The binder covered a patch of the CDI immunity protein domain-containing protein from Photorhabdus where a helix, a short strand and neighbouring loops met. Methionine, leucine and aromatic side chains lay across this surface, with charged residues around them, and the binder, a 75-residue miniprotein, faced it mainly with its beta strands. All structures and binding effects described here were computed, and however plausible, none was measured.

Target sequence: MNKEQISWLMTTKDYLYQDHGRDLYDVIYATLSEDKMSYKLFLKMASEGHGFSPSEGFSYALDQDWDIPEEFNEVTFFLGEYESLSISPNHFVQLMQYITDAYIQAYPNDKASVELYMEQLRERYP

Starting binder sequence: MLREFVRASGARTLEELRAFLRRYFNATYMPLRRDGRLRYKVHLVSRDGTDYFIFEFLAEDGYFDPDEIRVVRED

In silico complex, binder last:
Amino acid sequence: MNKEQISWLMTTKDYLYQDHGRDLYDVIYATLSEDKMSYKLFLKMASEGHGFSPSEGFSYALDQDWDIPEEFNEVTFFLGEYESLSISPNHFVQLMQYITDAYIQAYPNDKASVELYMEQLRERYP
Amino acid sequence: MLREFVRASGARTLEELRAFLRRYFNATYMPLRRDGRLRYKVHLVSRDGTDYFIFEFLAEDGYFDPDEIRVVRED
């Protein structure tokens, strides 16, 4: 994906880095910049409880990635050889809403789809 | 059916599976470790980006059993 197609995401970086969203930003950036999937599909996967690993040793996990999904209580990020901070599921939803708002400004034709996925995500992690 | 597709490939190792799946998908392998057991969750995105599948399997010593694949998401 070229630089202009992901420039909308770059506008979220300072906010995410200041609000415990550094690892989330980095996962999404790697996913989009390496053309692994679209943001819309990434958000759809998250709304269904699936994390992702854009490269070896770099991942995040949601409830369907846990052996017992009902025990899920934190969104965990792994970056290289060290353990990163976890965030609450509710905070993850707040950060995803912020990112999705930026996405909608760049791609207004996708608004209905991504708003539906955000509603599903909020229902999953109230 | 995704399980039948993988079974028909004849793949039994991770290397064989990666080689097979890259012909058809942008495939990404998420390792999951719990209780000392290594599992892979595989995300398949079709080359035109319209289809998306997820399946899991237990990997032991670089091998997997296609009959033990769990299909997580199938369009």

Each round mutated the best design so far, the incumbent, and was judged against it. Mutations always refer to the binder, and residues of the target are identified as such.

Round 1 tested M30->Q + V45->Q. On the binder's first strand, M30 lay against target G51, F52, S53, A61 and D65, while V45, on the second, touched target L41. Predicted binding was reduced, and the starting design was retained. No reliable bound arrangement emerged. Putting polar amides on largely nonpolar surfaces was probably costly, although the two mutations could not be separated.

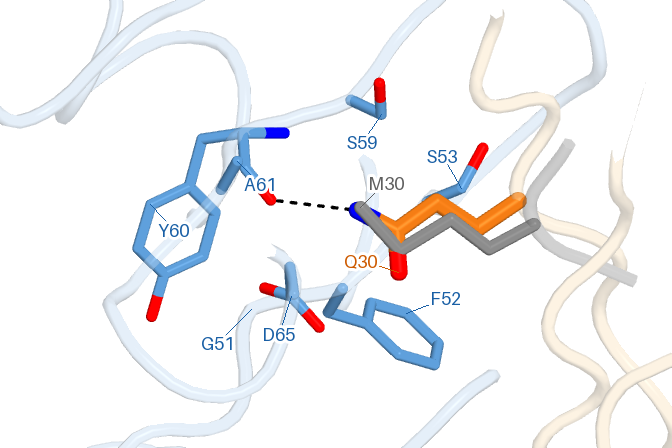
M30->Q near target F52, S53 and A61, with the old side chain in gray, the new in orange and target residues in blue. Throughout, dashed lines are the polar contacts of just the one model drawn; a bond that most other predictions lack is treated as absent in the text.

Round 2 made the single mutation R34->K on the first strand, where arginine rested on target W66 and formed a salt bridge with target D67. Predicted binding was essentially unchanged, so the incumbent stayed. Lysine kept only the packing against D67, and the backbone of binder D35 gained a hydrogen bond to that residue. The salt bridge appeared dispensable.

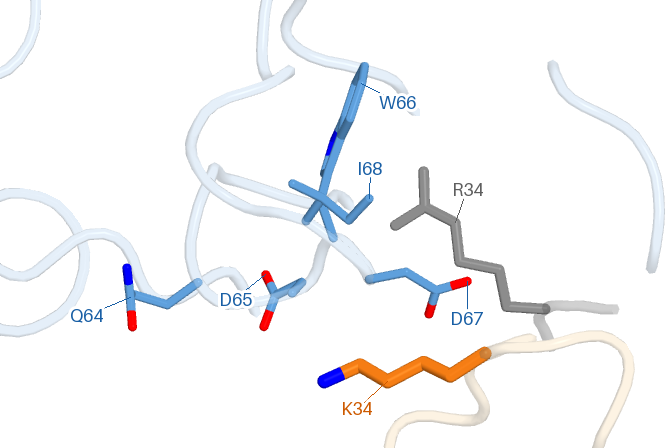
R34->K beside target W66 and D67.

In round 3, T28->S + D35->R altered a first-strand threonine touching target F52 and a loop aspartate close to the like-charged target D67. Computed binding went up, and both mutations were kept. Serine still met F52 and added a hydrogen bond to the backbone of target S53, while R35 only grazed D67. Binder V45 and Y52 also reached target M37. The new bond, the relief of repulsion or both could have been responsible.

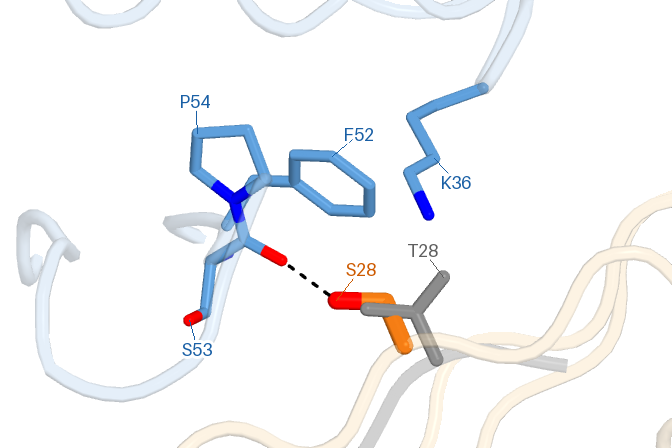
T28->S beside target F52 and S53.

Round 4 removed a hydroxyl with Y29->F, at a first-strand position that scarcely reached target S53. The variant was predicted to bind more tightly and became the incumbent. Phenylalanine made equally little contact, so the interface did not explain the gain.

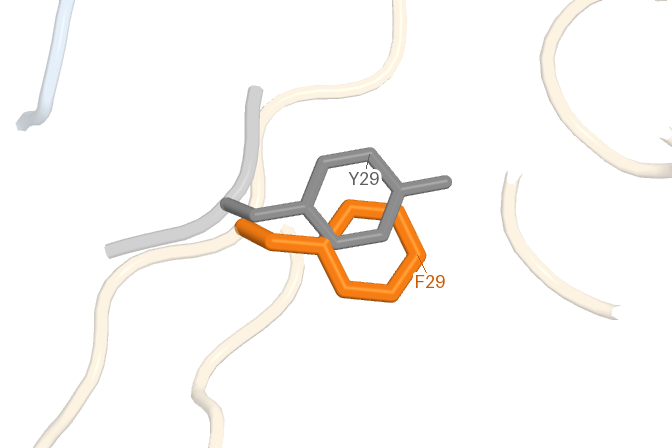
Y29->F, with no target residue near enough to draw.

Round 5 reversed a charge on the fourth strand with R73->E. The arginine had formed a salt bridge with target E48 while lying near the positive target K44. The predicted effect was negative, and arginine remained. Glutamate now faced the like charge of E48, which probably outweighed a new hydrogen bond from binder Y52 to K44.

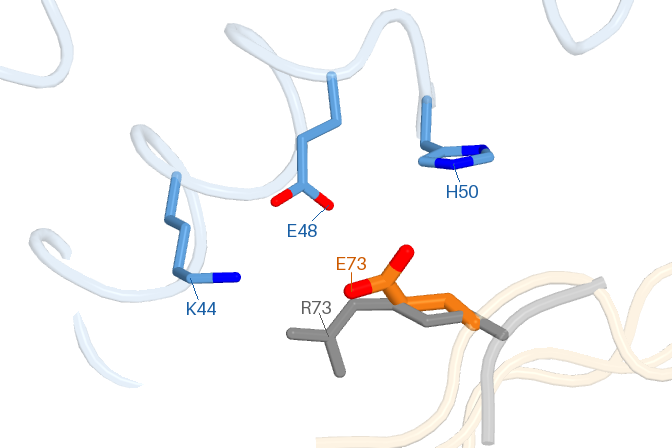
R73->E near target K44, E48 and H50.

Round 6 combined R34->K + V45->D. In this incumbent, R34 merely brushed target D65, W66 and D67, and V45 rested on target M37. Computed binding went down sharply, and the pair was discarded. The complex had no dependable pose. Since lysine had been tolerated in round 2, the likelier cause was the aspartate, a charge forced against a hydrophobic surface.

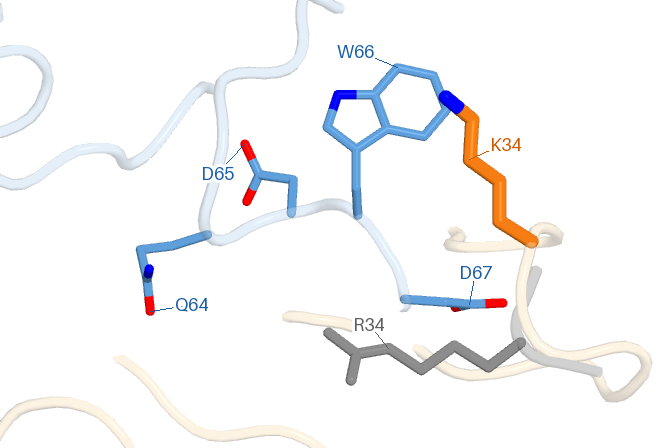
R34->K near target D65, W66 and D67, with the variant laid onto the earlier design's pose.

Round 7 introduced V45->I + R73->K, replacing the valine against target M37 and the arginine paired with target E48. The combination was predicted to boost binding and was carried forward. The larger isoleucine touched both M37 and target L41, whereas lysine lost the salt bridge and remained near target K44. Binder R34 gained a hydrogen bond to the backbone of target D65. Fuller hydrophobic packing was a plausible reason, though it was not tested alone.

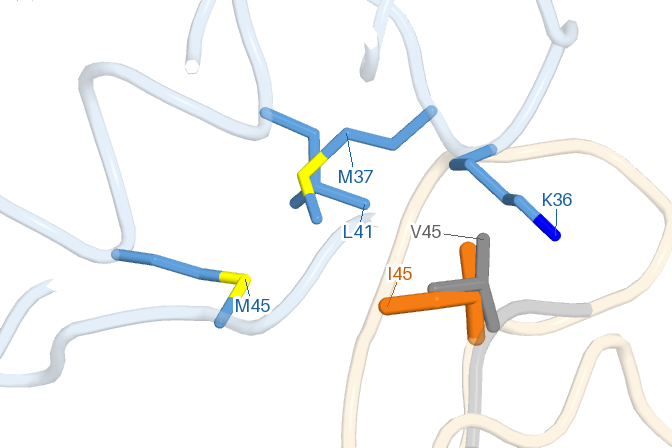
V45->I beside target M37, L41 and M45.

Round 8 exchanged basic residues through R34->K + K73->R. R34 had bonded to the backbone of target D65 and paired with target D67, and K73 sat near target K44. Predicted binding was about the same, and neither mutation was adopted. K34 hardly reached D67, while R73 recovered the salt bridge to target E48 and binder D51 formed one with K44. These changes may have cancelled, or each may have mattered little.

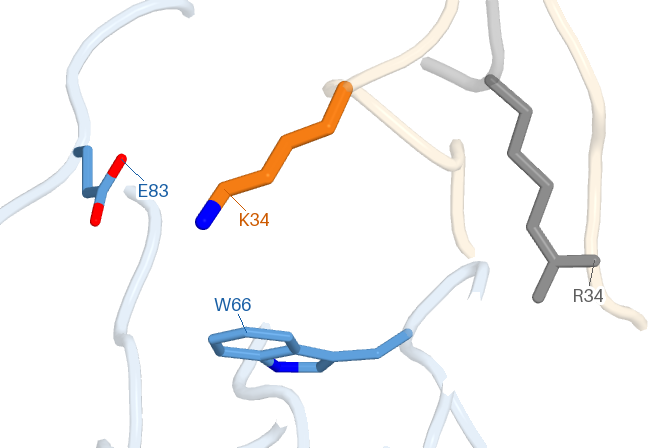
R34->K with target W66 and E83, the old binder laid onto the new pose.

In round 9, R34->K + R39->V changed the same arginine at target D65 and D67 along with a second-strand arginine that had no stable target contact. Predicted binding was improved, and the incumbent took both mutations. K34 retained only packing against D67, to which the backbone of binder R35 now hydrogen-bonded, and V39 stayed clear of the target. The contacts offered no clear explanation, although valine generally suits a beta strand.

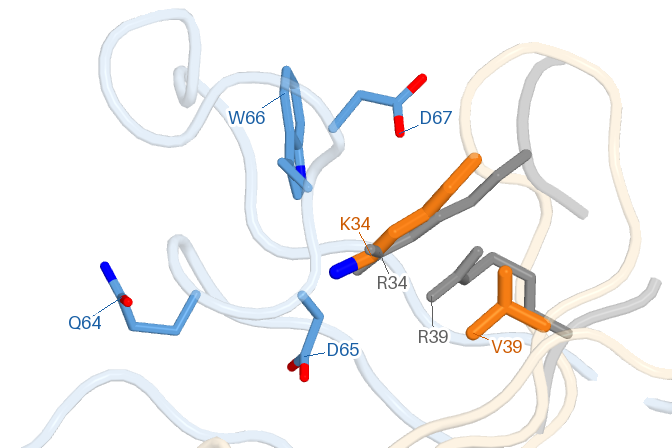
R34->K + R39->V, with target Q64, D65, W66 and D67.

Round 10 tried K34->N + I54->S, at the lysine touching target D67 and a third-strand isoleucine lying against target H50. This variant was predicted to bind more weakly and was dropped. Asparagine hydrogen-bonded to D67, but the backbone bond from binder R35 disappeared, and serine scarcely reached H50. Lost packing on the histidine ring may have contributed.

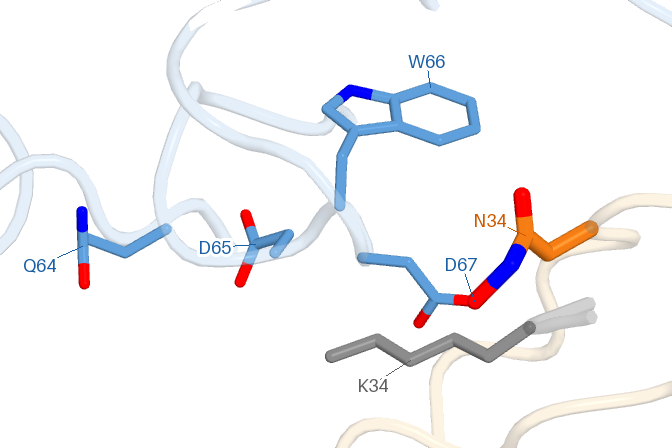
K34->N beside target D65, W66 and D67.

Round 11 tested N26->M + D51->P. On the first strand, N26 hydrogen-bonded to the backbone of target D35, while binder D51, in a loop, grazed target L41. The predicted effect was negative, leaving the incumbent in place. Methionine touched target K36 and F52 but could not supply the bond. Proline made no lasting contact, and the adjacent binder Y52 lost its hold on target E48 and H50. Either the missing bond or a constrained loop could have been the cause.

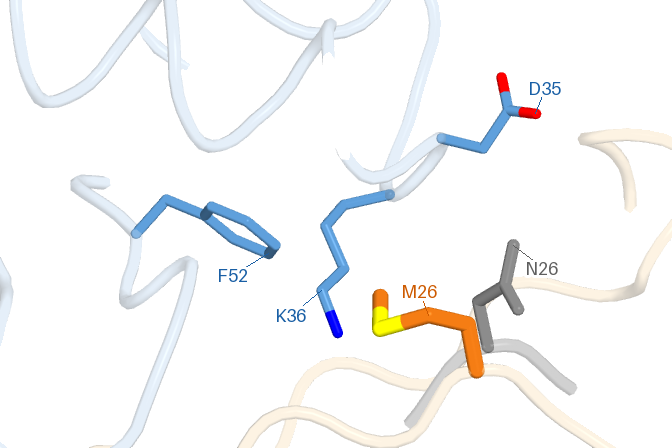
N26->M near target D35, K36 and F52.

Round 12 introduced histidines with S28->H + I54->H. The serine had touched target F52 and bonded to the backbone of target S53, and the isoleucine had rested on target H50. Predicted binding was greatly reduced, and both were rejected. H28 lay against target K36 and F52 without the S53 bond, while H54 kept contact with H50 and hydrogen-bonded to it. Binder M30 lost target S59, and binder Y52 lost target L41, suggesting that the rings disturbed the surrounding fit.

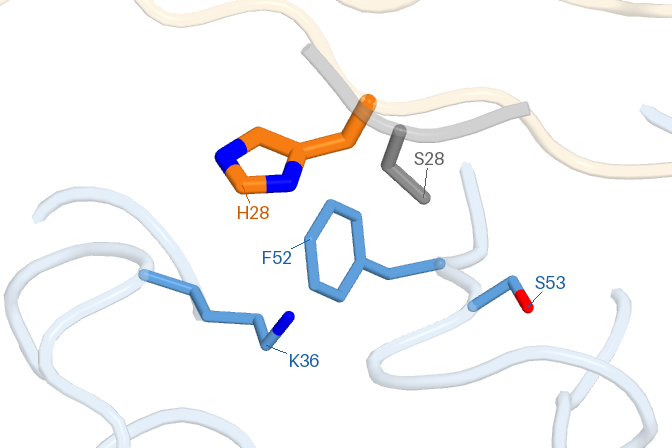
S28->H beside target K36, F52 and S53.

Round 13 paired R33->H + H43->G. R33, on the first strand, barely reached target D67, whereas H43, on the second, lay against target M45 and F52 and bonded to the backbone of target G51. The pair was predicted to diminish binding severely and was not kept. H33 remained marginal, but glycine lost all of the histidine's contacts. It probably left a gap in the interface and may also have loosened the strand.

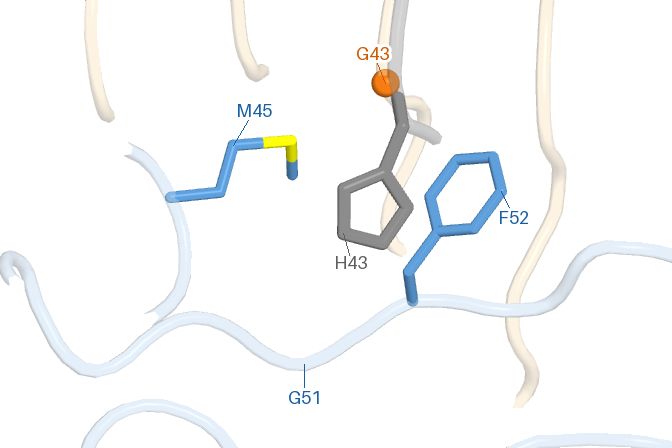
H43->G beside target M45, G51 and F52.

Round 14 changed that lightly contacting arginine near target D67 alone, with R33->I. Computed binding hardly moved, and the incumbent stood. Isoleucine likewise just skimmed D67, and binder I45 lost contact with target L41. This tolerance at position 33 pointed to the glycine as the main liability in round 13.

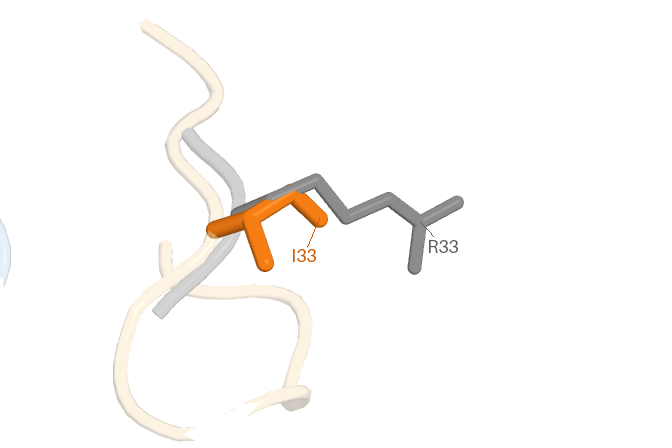
R33->I, with no target residue within drawing range.

In round 15, M1->S + Y63->R replaced two binder loop residues, neither in steady contact with the target. Computed binding went up, and both were retained. The new side chains also stayed off the interface, so contacts could not account for the result.

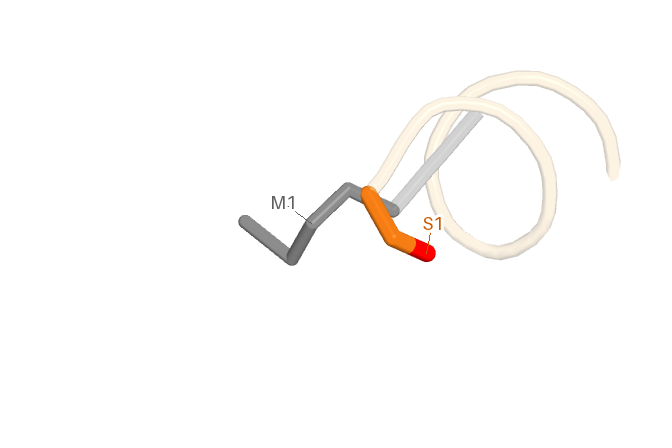
M1->S, with no target residue close enough to show.

Round 16 made the loop mutations R35->D + T50->P, where the old residues lightly touched target D67 and L41, respectively. The design was predicted to bind more weakly and was set aside. Binder D35 made a backbone hydrogen bond to D67, P50 still grazed L41, and binder K73 paired with target E48. Returning an acid to the vicinity of D67 may have hurt, as may stiffening the loop with proline.

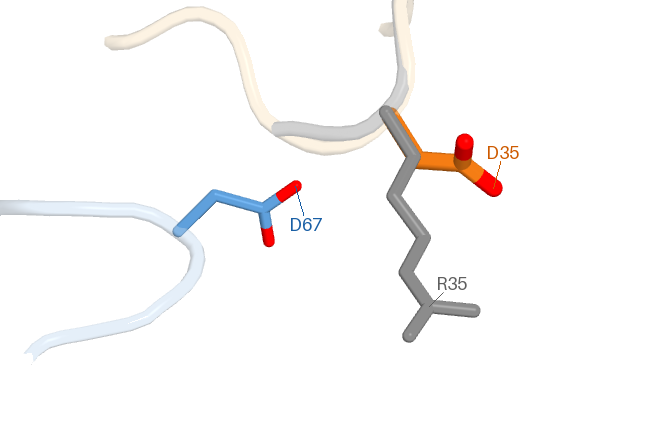
R35->D near target D67.

Round 17 tested S28->K + I54->V, at the serine engaging target F52 and S53 and the isoleucine on target H50. The predicted effect was strongly negative, so the incumbent was kept. Lysine touched F52 but lost the S53 bond and pressed against the like-charged target K36, while the shorter valine no longer held H50. As in round 12, a larger residue at position 28 coincided with binder M30 leaving target S59, consistent with limited room there.

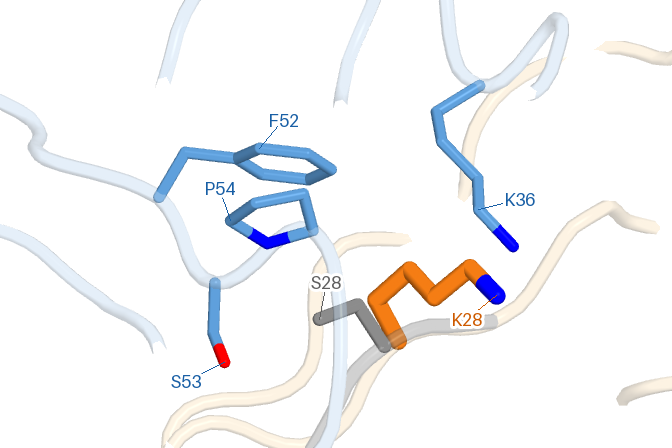
S28->K beside target K36, F52 and S53.

Round 18 applied I45->F + I54->V to the isoleucines resting on target M37 and H50. Computed binding fell steeply, and neither mutation survived. Phenylalanine reached target M37, L41, M45 and F52, yet binder M30 lost target S59 and A61, and binder H43 lost its bond to target G51. The ring may have displaced its neighbours, but V54 again lost H50 and could have shared the blame.

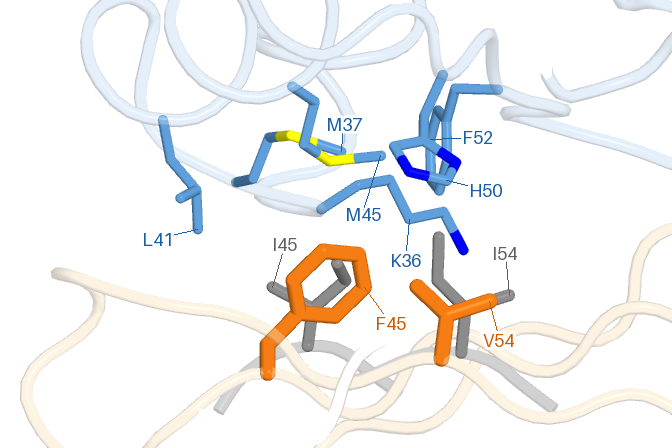
I45->F + I54->V, with target M37, L41, M45, H50 and F52.

Round 19 reverted the lysine touching target D67 with K34->R. Predicted binding was effectively unchanged, and lysine stayed. Arginine restored the salt bridge and bonded to the backbone of target W66, to no evident benefit. This suggested that R39->V had supplied the gain in round 9.

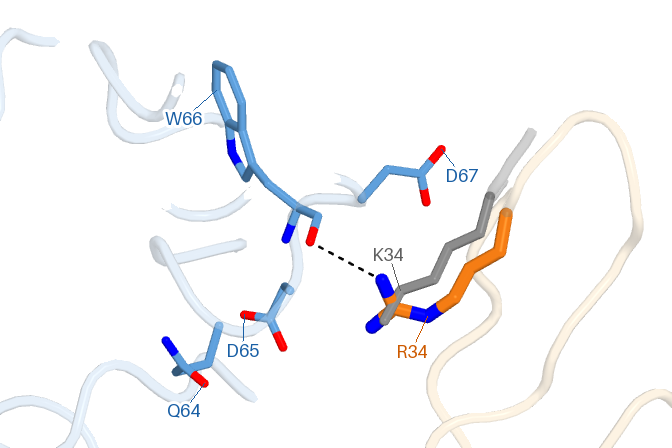
K34->R beside target D65, W66 and D67.

The best design overall came from round 15 and carried M1->S + T28->S + Y29->F + R34->K + D35->R + R39->V + V45->I + Y63->R + R73->K. It was predicted to bind far more tightly than the starting design, with a confidently modelled interface.

Final binder sequence: SLREFVRASGARTLEELRAFLRRYFNASFMPLRKRGRLVYKVHLISRDGTDYFIFEFLAEDGRFDPDEIRVVKED

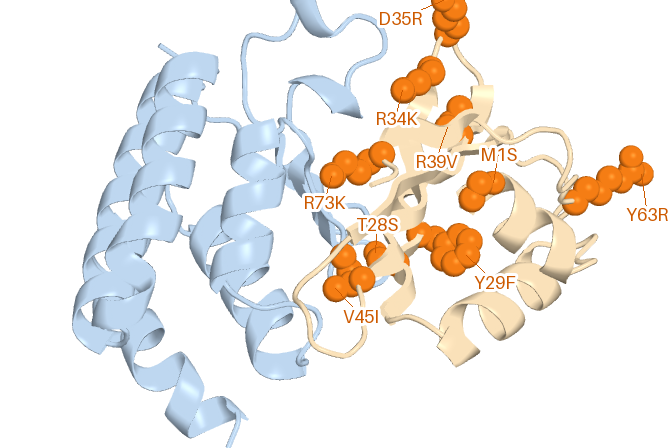
The final complex, with the target in pale blue, the binder in pale orange and side chains differing from the start as orange spheres.

The predictions favored a closely fitted, largely hydrophobic centre. Binder M30 spanned target F52, S53, S59, A61 and D65, I45 met target M37, I54 met target H50, and Y52 covered target L41, M45 and H50 while bonding to target E48. Polar side chains anchored this centre to the target's backbone: N26 to target D35, a small S28 to target S53, and H43, which also packed on target M45 and F52, to target G51. Binder K41 bonded to the backbone of target Q64 and paired with target D65, though it was never varied. At the rim, lysine or arginine served at positions 34 and 73, and position 33 was permissive. Gains also came from positions with little or no contact, notably F29.

Predicted binding suffered with an acid at position 73, facing target E48. It also fell in designs with polar or aromatic residues at 45, bulk at 28, glycine at 43, glutamine at 30, methionine at 26, an acid at 35, proline at 50 or 51, or any tested replacement of I54, although these were all made in pairs and their individual costs remained uncertain. Overall, the predictions favored preserving the snug central packing and backbone hydrogen bonds over adding bulk or salt bridges at the edge.